Recognition of a YwbE family protein by a nanobody

The surface covered by the binder was a patch of β-strands and neighbouring loops on a YwbE family protein from Fluviicola, where aliphatic side chains lay among acidic ones. The binder was a 126-residue nanobody (VHH). All structures and binding outcomes described here were computed, not measured.

Target sequence, possibly one domain of the protein: MKPERKDIKPGMIVLFIQKKHQSSGELTEGIVKSLLTSAPSHPHGIKIMTVDKLVGRVVEIVDSEVD

Starting nanobody: QVQLVESGGGLVQPGGSLRLSCAASGSDFRSSSMGWYRQAPGKQRELVAHIFSKTVAIYADSVKGRFTISRDNAKNTVYLQMNSLKPEDTAVYYCNERPRGQSSTIGPTDLGYGSWGQGTQVTVSS

Folding the sequences together gives this model.
């Protein structure tokens, strides 16, 4: 299951697929700056922008290793 | 300045096991994404495994099911457990650290960037 909008917050580290990588399936890791869509869920993932201005759809939240 | 120190390489017989360690210093380890790359003689360096968190990791197809990457944040150390070793696993293995402040695409042709360790030799030979 892809993460839902309620689970994604600015500052989180996520794995996402950029539009240019949709056919290859390549994953990008980045820090969420903002959520770009308002729907609570999407089959291809919630669209976000990273702090360094990349855009893509989230496939996984990367757990912080803060224990 | 990040410093990465690998250890645990050596000579093993086919089918054997080794555990590589990479101790990190000079970085916020919790803010770093870590991986192992290897380079065999006459070949380009290739991704072996990359760990994003305690629960999220990716592997090269050639090592899936045999190698496990893990991290211990209390010791600032990342590990590579290598089981069922084959002669084609012979290479210098490098620890790699990527800061998380910049987005990073990871794929099978990834040559890596960021900070690197000195490398540790793994030789699998009968």
């Amino acid at each position: 299951m892809k993460p839902e909008r309620k689970d994604i917050k600015p500052g989180m580290i996520v794995l996402f697929i950029q539009k240019k990588h949709q056919s290859s399936g390549e994953l990008t890791e980045g820090i969420v700056k903002s959520l770009l869509t308002s729907a609570p869920s999407h089959p291809h993932g919630i669209k976000i922008m990273t702090v360094d201005k990349l855009v893509g759809r989230v496939v996984e939240i990367v757990d912080s290793e803060v224990d | 300045q990040v410093q990465l120190v690998e250890s645990g390489g050596g000579l093993v017989q086919p089918g054997g096991s080794l555990r590589l360690s990479c101790a990190a210093s000079g970085s916020d380890f919790r803010s770093s994404s870590m991986g192992w790359y290897r380079q065999a003689p006459g070949k380009q360096r290739e991704l072996v495994a990359h760990i994003f968190s305690k629960t999220v990791a990716i592997y090269a197809d050639s090592v899936k099911g045999r190698f496990t990457i893990s991290r211990d944040n209390a010791k600032n150390t990342v590990y590579l457990q290598m089981n069922s070793l084959k002669p084609e696993d012979t290479a210098v293995y490098y620890c790699n650290e990527r800061p998380r402040g910049q987005s990073s695409t990871i794929g099978p042709t990834d040559l890596g960037y960021g900070s690197w360790g000195q490398g540790t030799q793994v030789t699998v030979s009968s």

Residues are numbered sequentially along each chain, not by an antibody scheme. Initially, the binder's CDR2 lay against target Leu15, Glu29 and the stretch from Glu60 to Glu65, while CDR3 formed backbone hydrogen bonds with target Leu27 and Glu29. Each mutant was made from the best design so far and compared with it, and only improvements were carried forward.

(1) L111K was expected to leave binding about as it was. Neither leucine nor lysine at this CDR3 position kept a steady contact with the target, so the added charge had no lasting partner.

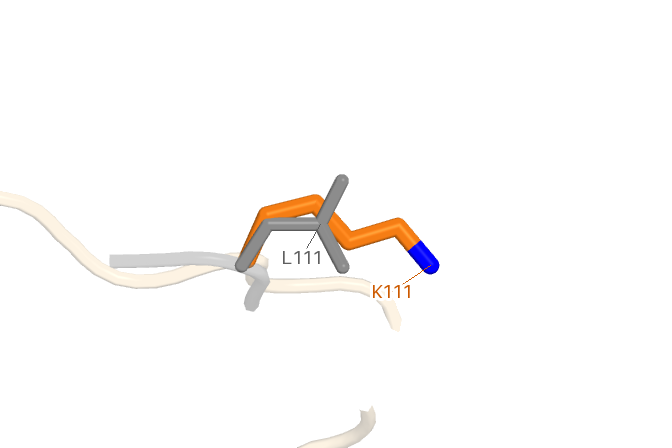
L111K has no target residue near enough to draw; in the close-ups, old side chains are gray, new ones orange and target residues blue. Dashes in these pictures mark polar contacts in a single prediction; the text follows the consensus of the predictions, so the two can differ.

(2) In the I106D mutant, the predicted hold on the target was far weaker. Ile106 of CDR3 had formed a backbone hydrogen bond with target Leu27, and the mutant could not be placed reliably. Aspartate favors an extended strand less than isoleucine does, and its charge may also have suited this acidic surface poorly.

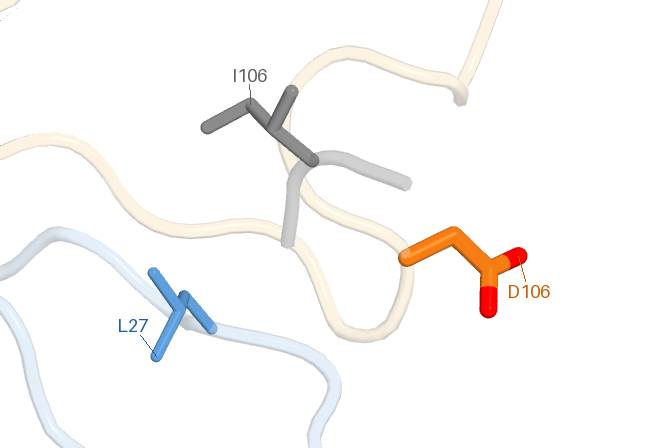
I106D is shown beside target Leu27, with the mutant laid onto the earlier design's pose.

(3) Following K54N, modelled binding was essentially unaltered. Lys54 of CDR2 had only grazed target Glu65 and Asp67, so little was apparently forfeited when asparagine made no steady contact. Elsewhere, binder Arg30 gained a salt bridge with target Glu65.

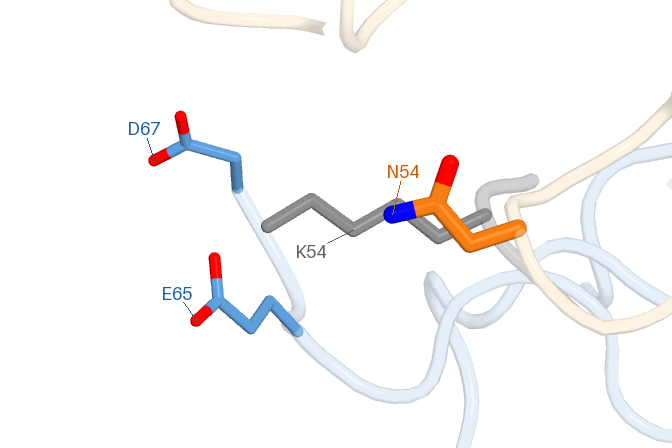
K54N is shown with target Glu65 and Asp67.

(4) The predicted affinity with T105Y trailed that of the best design so far. Thr105 of CDR3 had rested against target His21 and Glu26 and hydrogen-bonded to Thr28. The mutant's placement was uncertain, but the aromatic ring may have been too large for the site.

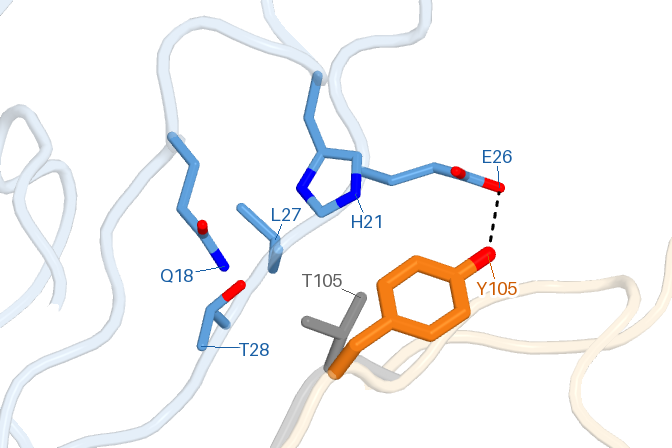
T105Y is shown with target Gln18, His21, Glu26, Leu27 and Thr28.

(5) R30N+S103W was expected to make little difference to binding. In CDR1, Asn30 lost the arginine's contact with target Val66. In CDR3, Trp103 gave up the serine's contacts with target Asp52 and Leu54 and lay against Leu27 and Glu29. The pose shifted, and binder residues 101 to 103 replaced Ser104 in bonding to target Glu29, so gains may have offset losses.

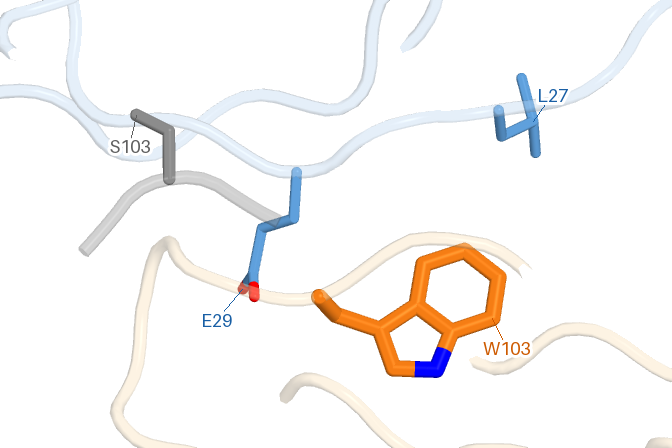
S103W is shown with target Leu27 and Glu29, with the old binder laid onto the new pose.

(6) In the G101V+S104R mutant, the computed hold was weaker. Within CDR3, Gly101 had brushed target Ile31, and Ser104 had paired backbone to backbone with target Glu29. No dependable pose emerged. Added bulk may have disturbed that pairing, but neither change could be blamed individually.

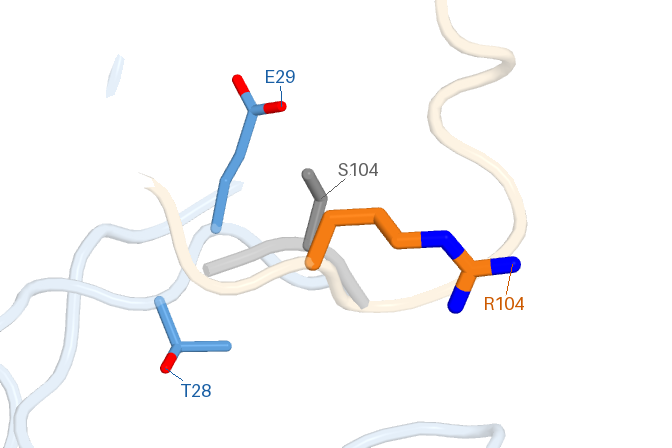
S104R is shown with target Thr28 and Glu29.

(7) Following S53N+S103R, predicted binding stayed much the same. In CDR2, Asn53 lost the serine's contacts with target Asp63 and Glu65 and only skimmed Ile61 and Val62. Binder Arg103 lay against target Asp52 and Leu54 without the serine's hydrogen bonds. New bonds, from binder Arg30 to target Asp67 and binder Gly101 to target Glu29, may have compensated.

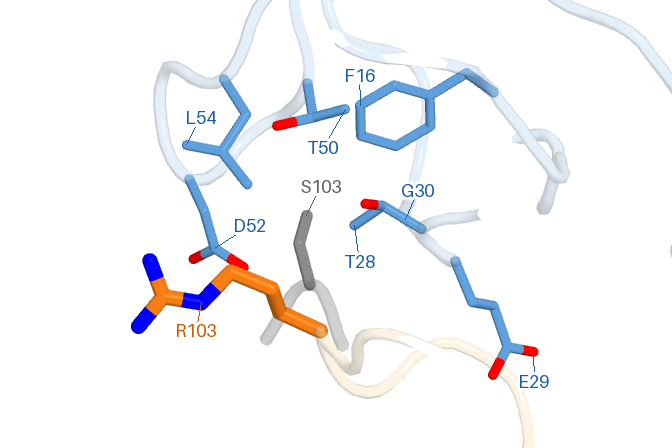
S103R is shown with nearby target residues, including Glu29, Asp52 and Leu54.

(8) The computed affinity with S53M roughly equalled that of the best design so far. Methionine kept this CDR2 position's contact with target Asp63 and reached Ile13 and Val62, but the backbone hydrogen bond to Glu65 disappeared. Nonpolar packing seemed to substitute for a polar contact without net gain.

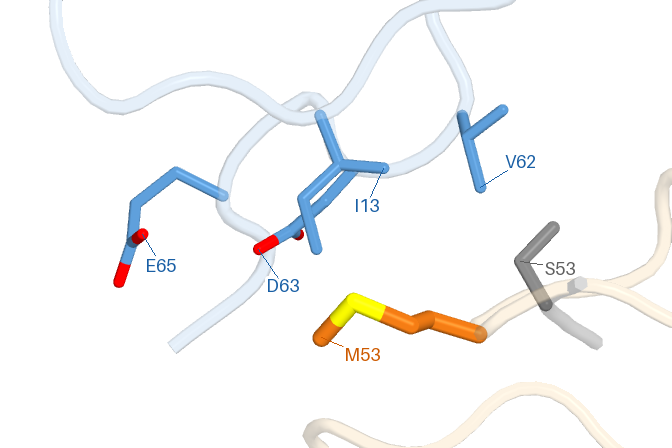
S53M is shown with target Ile13, Val62, Asp63 and Glu65.

(9) T105V was expected to improve binding greatly, and it was carried forward. Valine kept this CDR3 position's contact with target His21 but lost those with Glu26 and Thr28, so the contacts alone did not explain the gain. Valine has threonine's shape with a methyl in place of the hydroxyl. It may have cost less to bury while still fitting where tyrosine apparently could not.

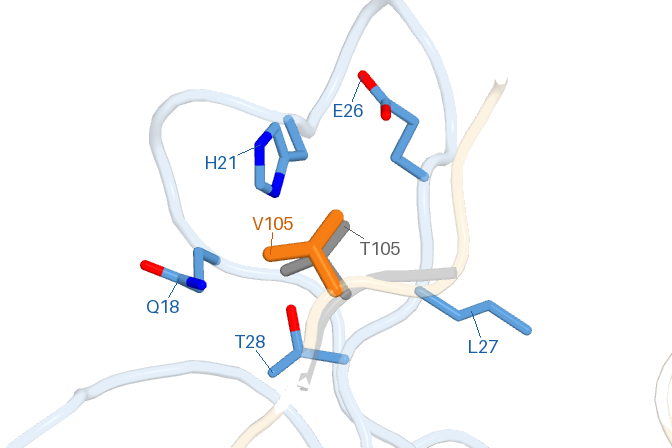
T105V is shown with target Gln18, His21, Glu26, Leu27 and Thr28.

(10) In the T109I mutant, the predicted hold was stronger, and the change joined T105V. Neither residue at this CDR3 position touched the target steadily. Binder Ile106 gained a contact with target Thr28, while binder Ser53 lost its packing against target Asp63. The benefit may have been indirect, through the conformation of CDR3.

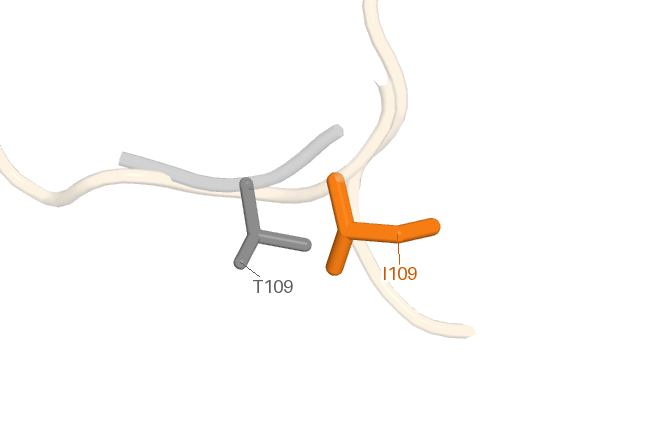
T109I is shown alone, with no target residue near enough to draw.

(11) Following G101T+L111K, modelled binding was enhanced, and both CDR3 changes were kept. Gly101 had lightly touched target Ile31 and Val51, whereas Thr101 made no steady contact. Lys111 formed a salt bridge with target Glu26, where leucine had lacked a partner. That charge pair was a plausible contributor, but L111K alone had made no clear difference in the starting design, so neither change could take sole credit.

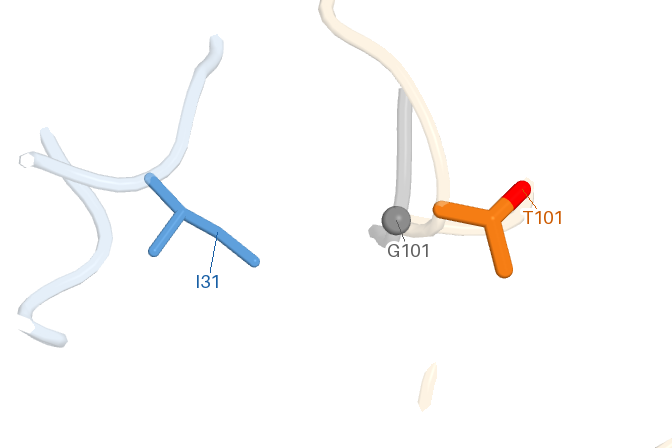
G101T is shown with target Ile31.

(12) The predicted affinity with S103A fell short of that of the best design so far. Alanine kept this CDR3 position's backbone hydrogen bond to target Asp52, but lost the side-chain bond and the contact with Leu54. Binder Ser53 and Thr55 also lost hydrogen bonds to target Asp63. The hydroxyl probably helped, and alanine lacked the reach that may have let tryptophan and arginine compensate in the earlier double mutants.

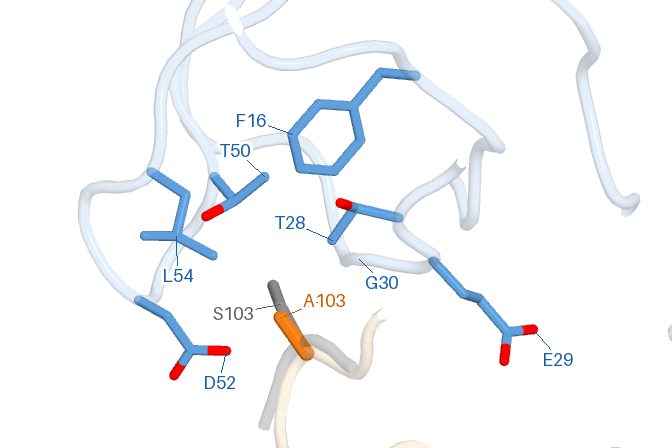
S103A is shown with nearby target residues, including Thr50, Asp52 and Leu54.

(13) F52N was expected to weaken binding severely. The Phe52 ring of CDR2 had lain across target Leu15, Glu29 and Val62, whereas asparagine contacted only Glu29. The pose shifted, and new hydrogen bonds to target Glu29 from binder Asn52 and His50 apparently could not replace the hydrophobic packing.

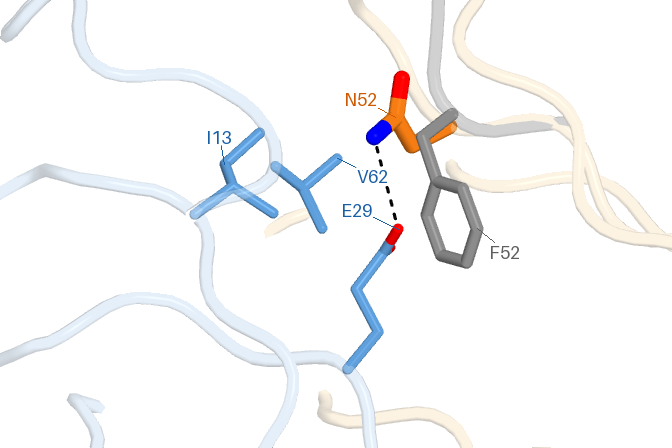
F52N is shown with target Ile13, Glu29 and Val62, with the old binder laid onto the new pose.

(14) In the K54L mutant, the computed hold was about the same. By this stage, Lys54 of CDR2 rested on target Val66 and Asp67 and hydrogen-bonded to the Asp67 backbone. Leucine merely grazed Glu65, which suggested that these contacts with the end of the target chain contributed little.

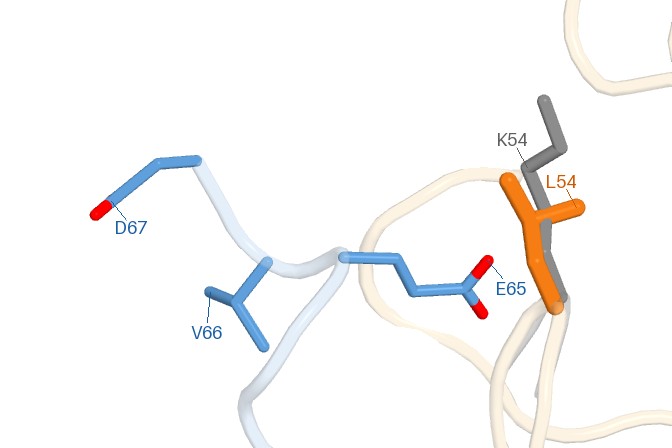
K54L is shown with target Glu65, Val66 and Asp67.

(15) Following G107S, predicted binding was largely unaltered. Gly107 of CDR3 had only brushed target Glu26, and serine hydrogen-bonded to it. Binder Ser53 and Thr55 meanwhile lost their bonds to target Asp63. The new bond may have balanced those losses, or gained little over hydrogen bonding to water.

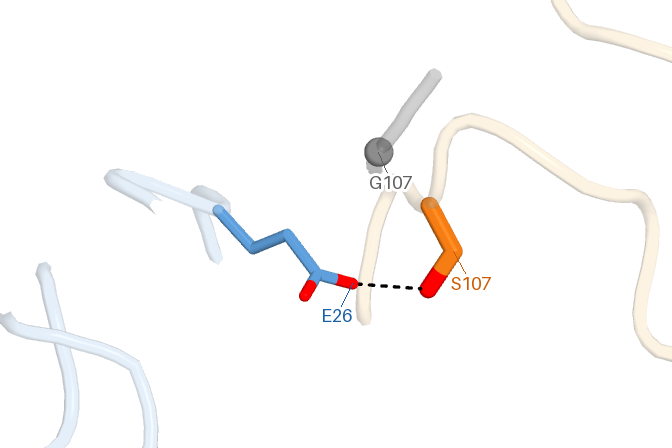
G107S is shown with target Glu26.

(16) The modelled affinity with S33N+R100V lay far below that of the best design so far. In CDR1, Asn33 preserved the serine's hydrogen bond to target Glu29. In CDR3, Val100 still touched target Ile13 but lost the arginine's packing and salt bridge with Glu29. The missing charge pair was the likelier cause, although neither change was tested alone.

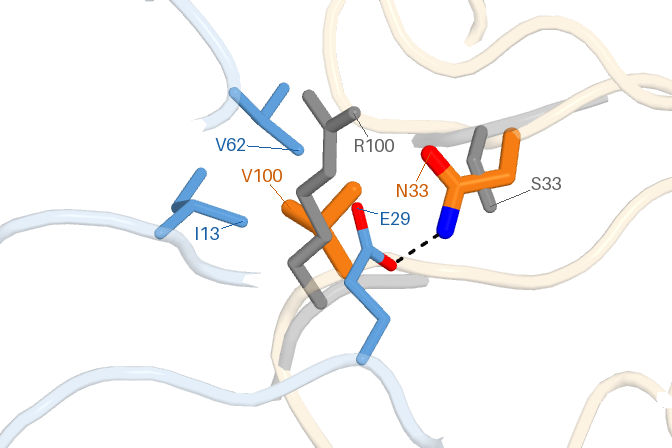
S33N+R100V is shown with target Ile13, Glu29 and Val62.

(17) K54F was expected to leave binding roughly as it was. Phenylalanine lost this CDR2 position's contacts with target Val66 and Asp67, and the bonds from binder Ser53 and Thr55 to target Asp63 lapsed again. As with asparagine and leucine, the side chain here seemed to matter little.

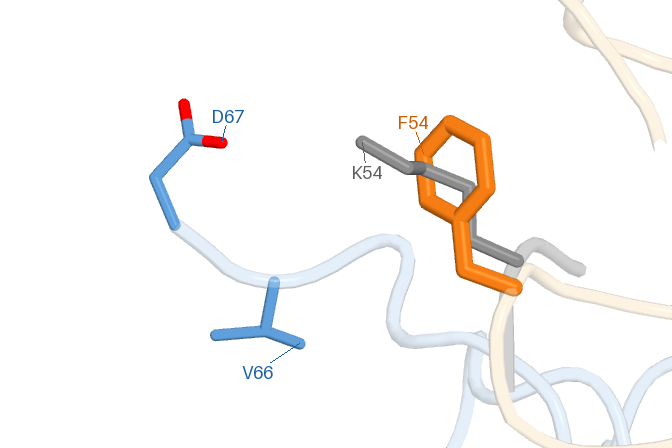
K54F is shown with target Val66 and Asp67.

(18) In the F52G mutant, the predicted hold was much weaker. Without the ring, this CDR2 position lost target Leu15 and Glu29 and scarcely reached Val62. Binder Ile58 also lost its contact with target Leu27. Together with F52N, this pointed to a need for a large nonpolar side chain here.

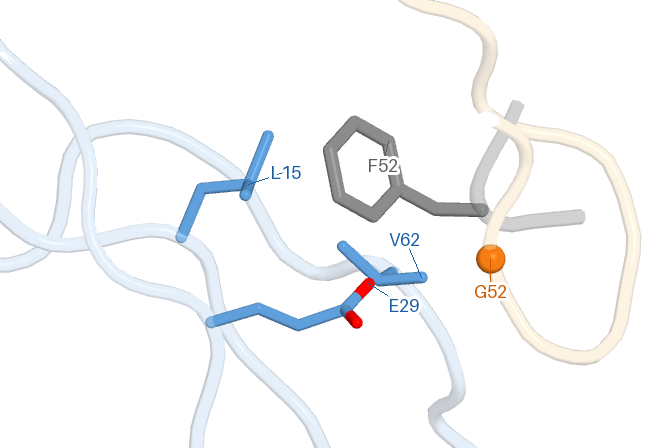
F52G is shown with target Leu15, Glu29 and Val62.

(19) Following V105M, computed binding was reduced. Like valine, methionine at this CDR3 position touched target His21, and binder Ser53 lost its bond to target Asp63, so the contacts offered little explanation. Taken with the threonine and tyrosine results, this suggested that the site preferred a side chain both compact and nonpolar.

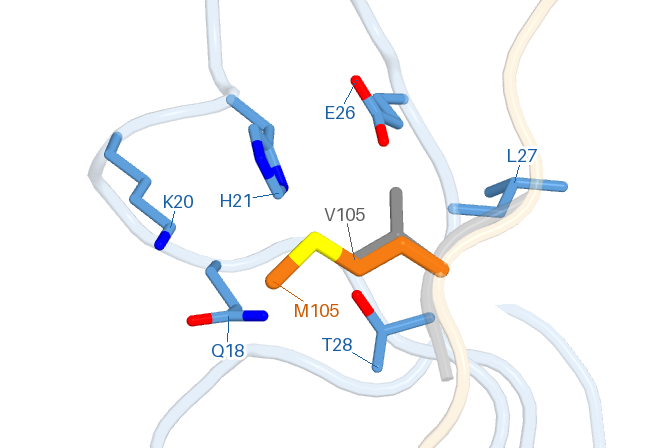
V105M is shown with target Gln18, Lys20, His21, Glu26, Leu27 and Thr28.

The best design overall was mutant 11, carrying G101T+T105V+T109I+L111K, all in CDR3. Its interface was modelled with confidence, and it was predicted to bind far better than the starting nanobody.

Final sequence: QVQLVESGGGLVQPGGSLRLSCAASGSDFRSSSMGWYRQAPGKQRELVAHIFSKTVAIYADSVKGRFTISRDNAKNTVYLQMNSLKPEDTAVYYCNERPRTQSSVIGPIDKGYGSWGQGTQVTVSS

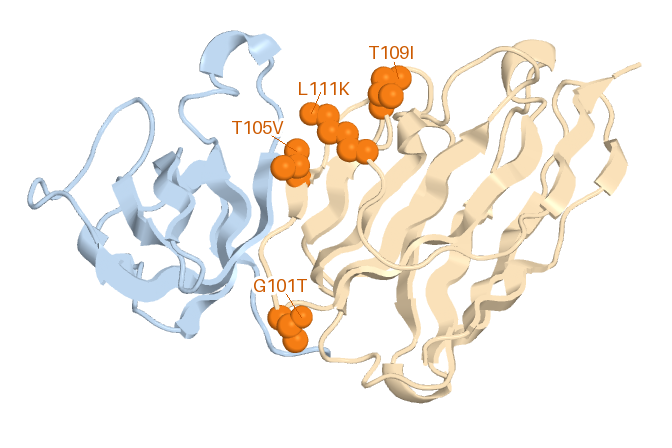
The final complex is shown with the target pale blue, the binder pale orange and the side chains that differ from the start as orange spheres.

Against this target, the predictions favored a large hydrophobic side chain, Phe52, over target Leu15 and Val62, and a CDR3 whose residues 104 and 106 paired backbone to backbone with target Glu29 and Leu27. Along that loop they favored compact, nonpolar Val105 beside target His21, the Ser103 hydroxyl at target Asp52, and isoleucine at 106 and 109. Positive charges at binder positions 100 and 111 matched target Glu29 and Glu26, although the evidence for their benefit came only from double mutants. Binder position 54 tolerated varied side chains, as did 53 and 107 in fewer tests. The predictions argued against small or polar residues at binder position 52, aspartate at 106, long or bulky side chains at 105, alanine at 103 and, less certainly, removal of Arg100.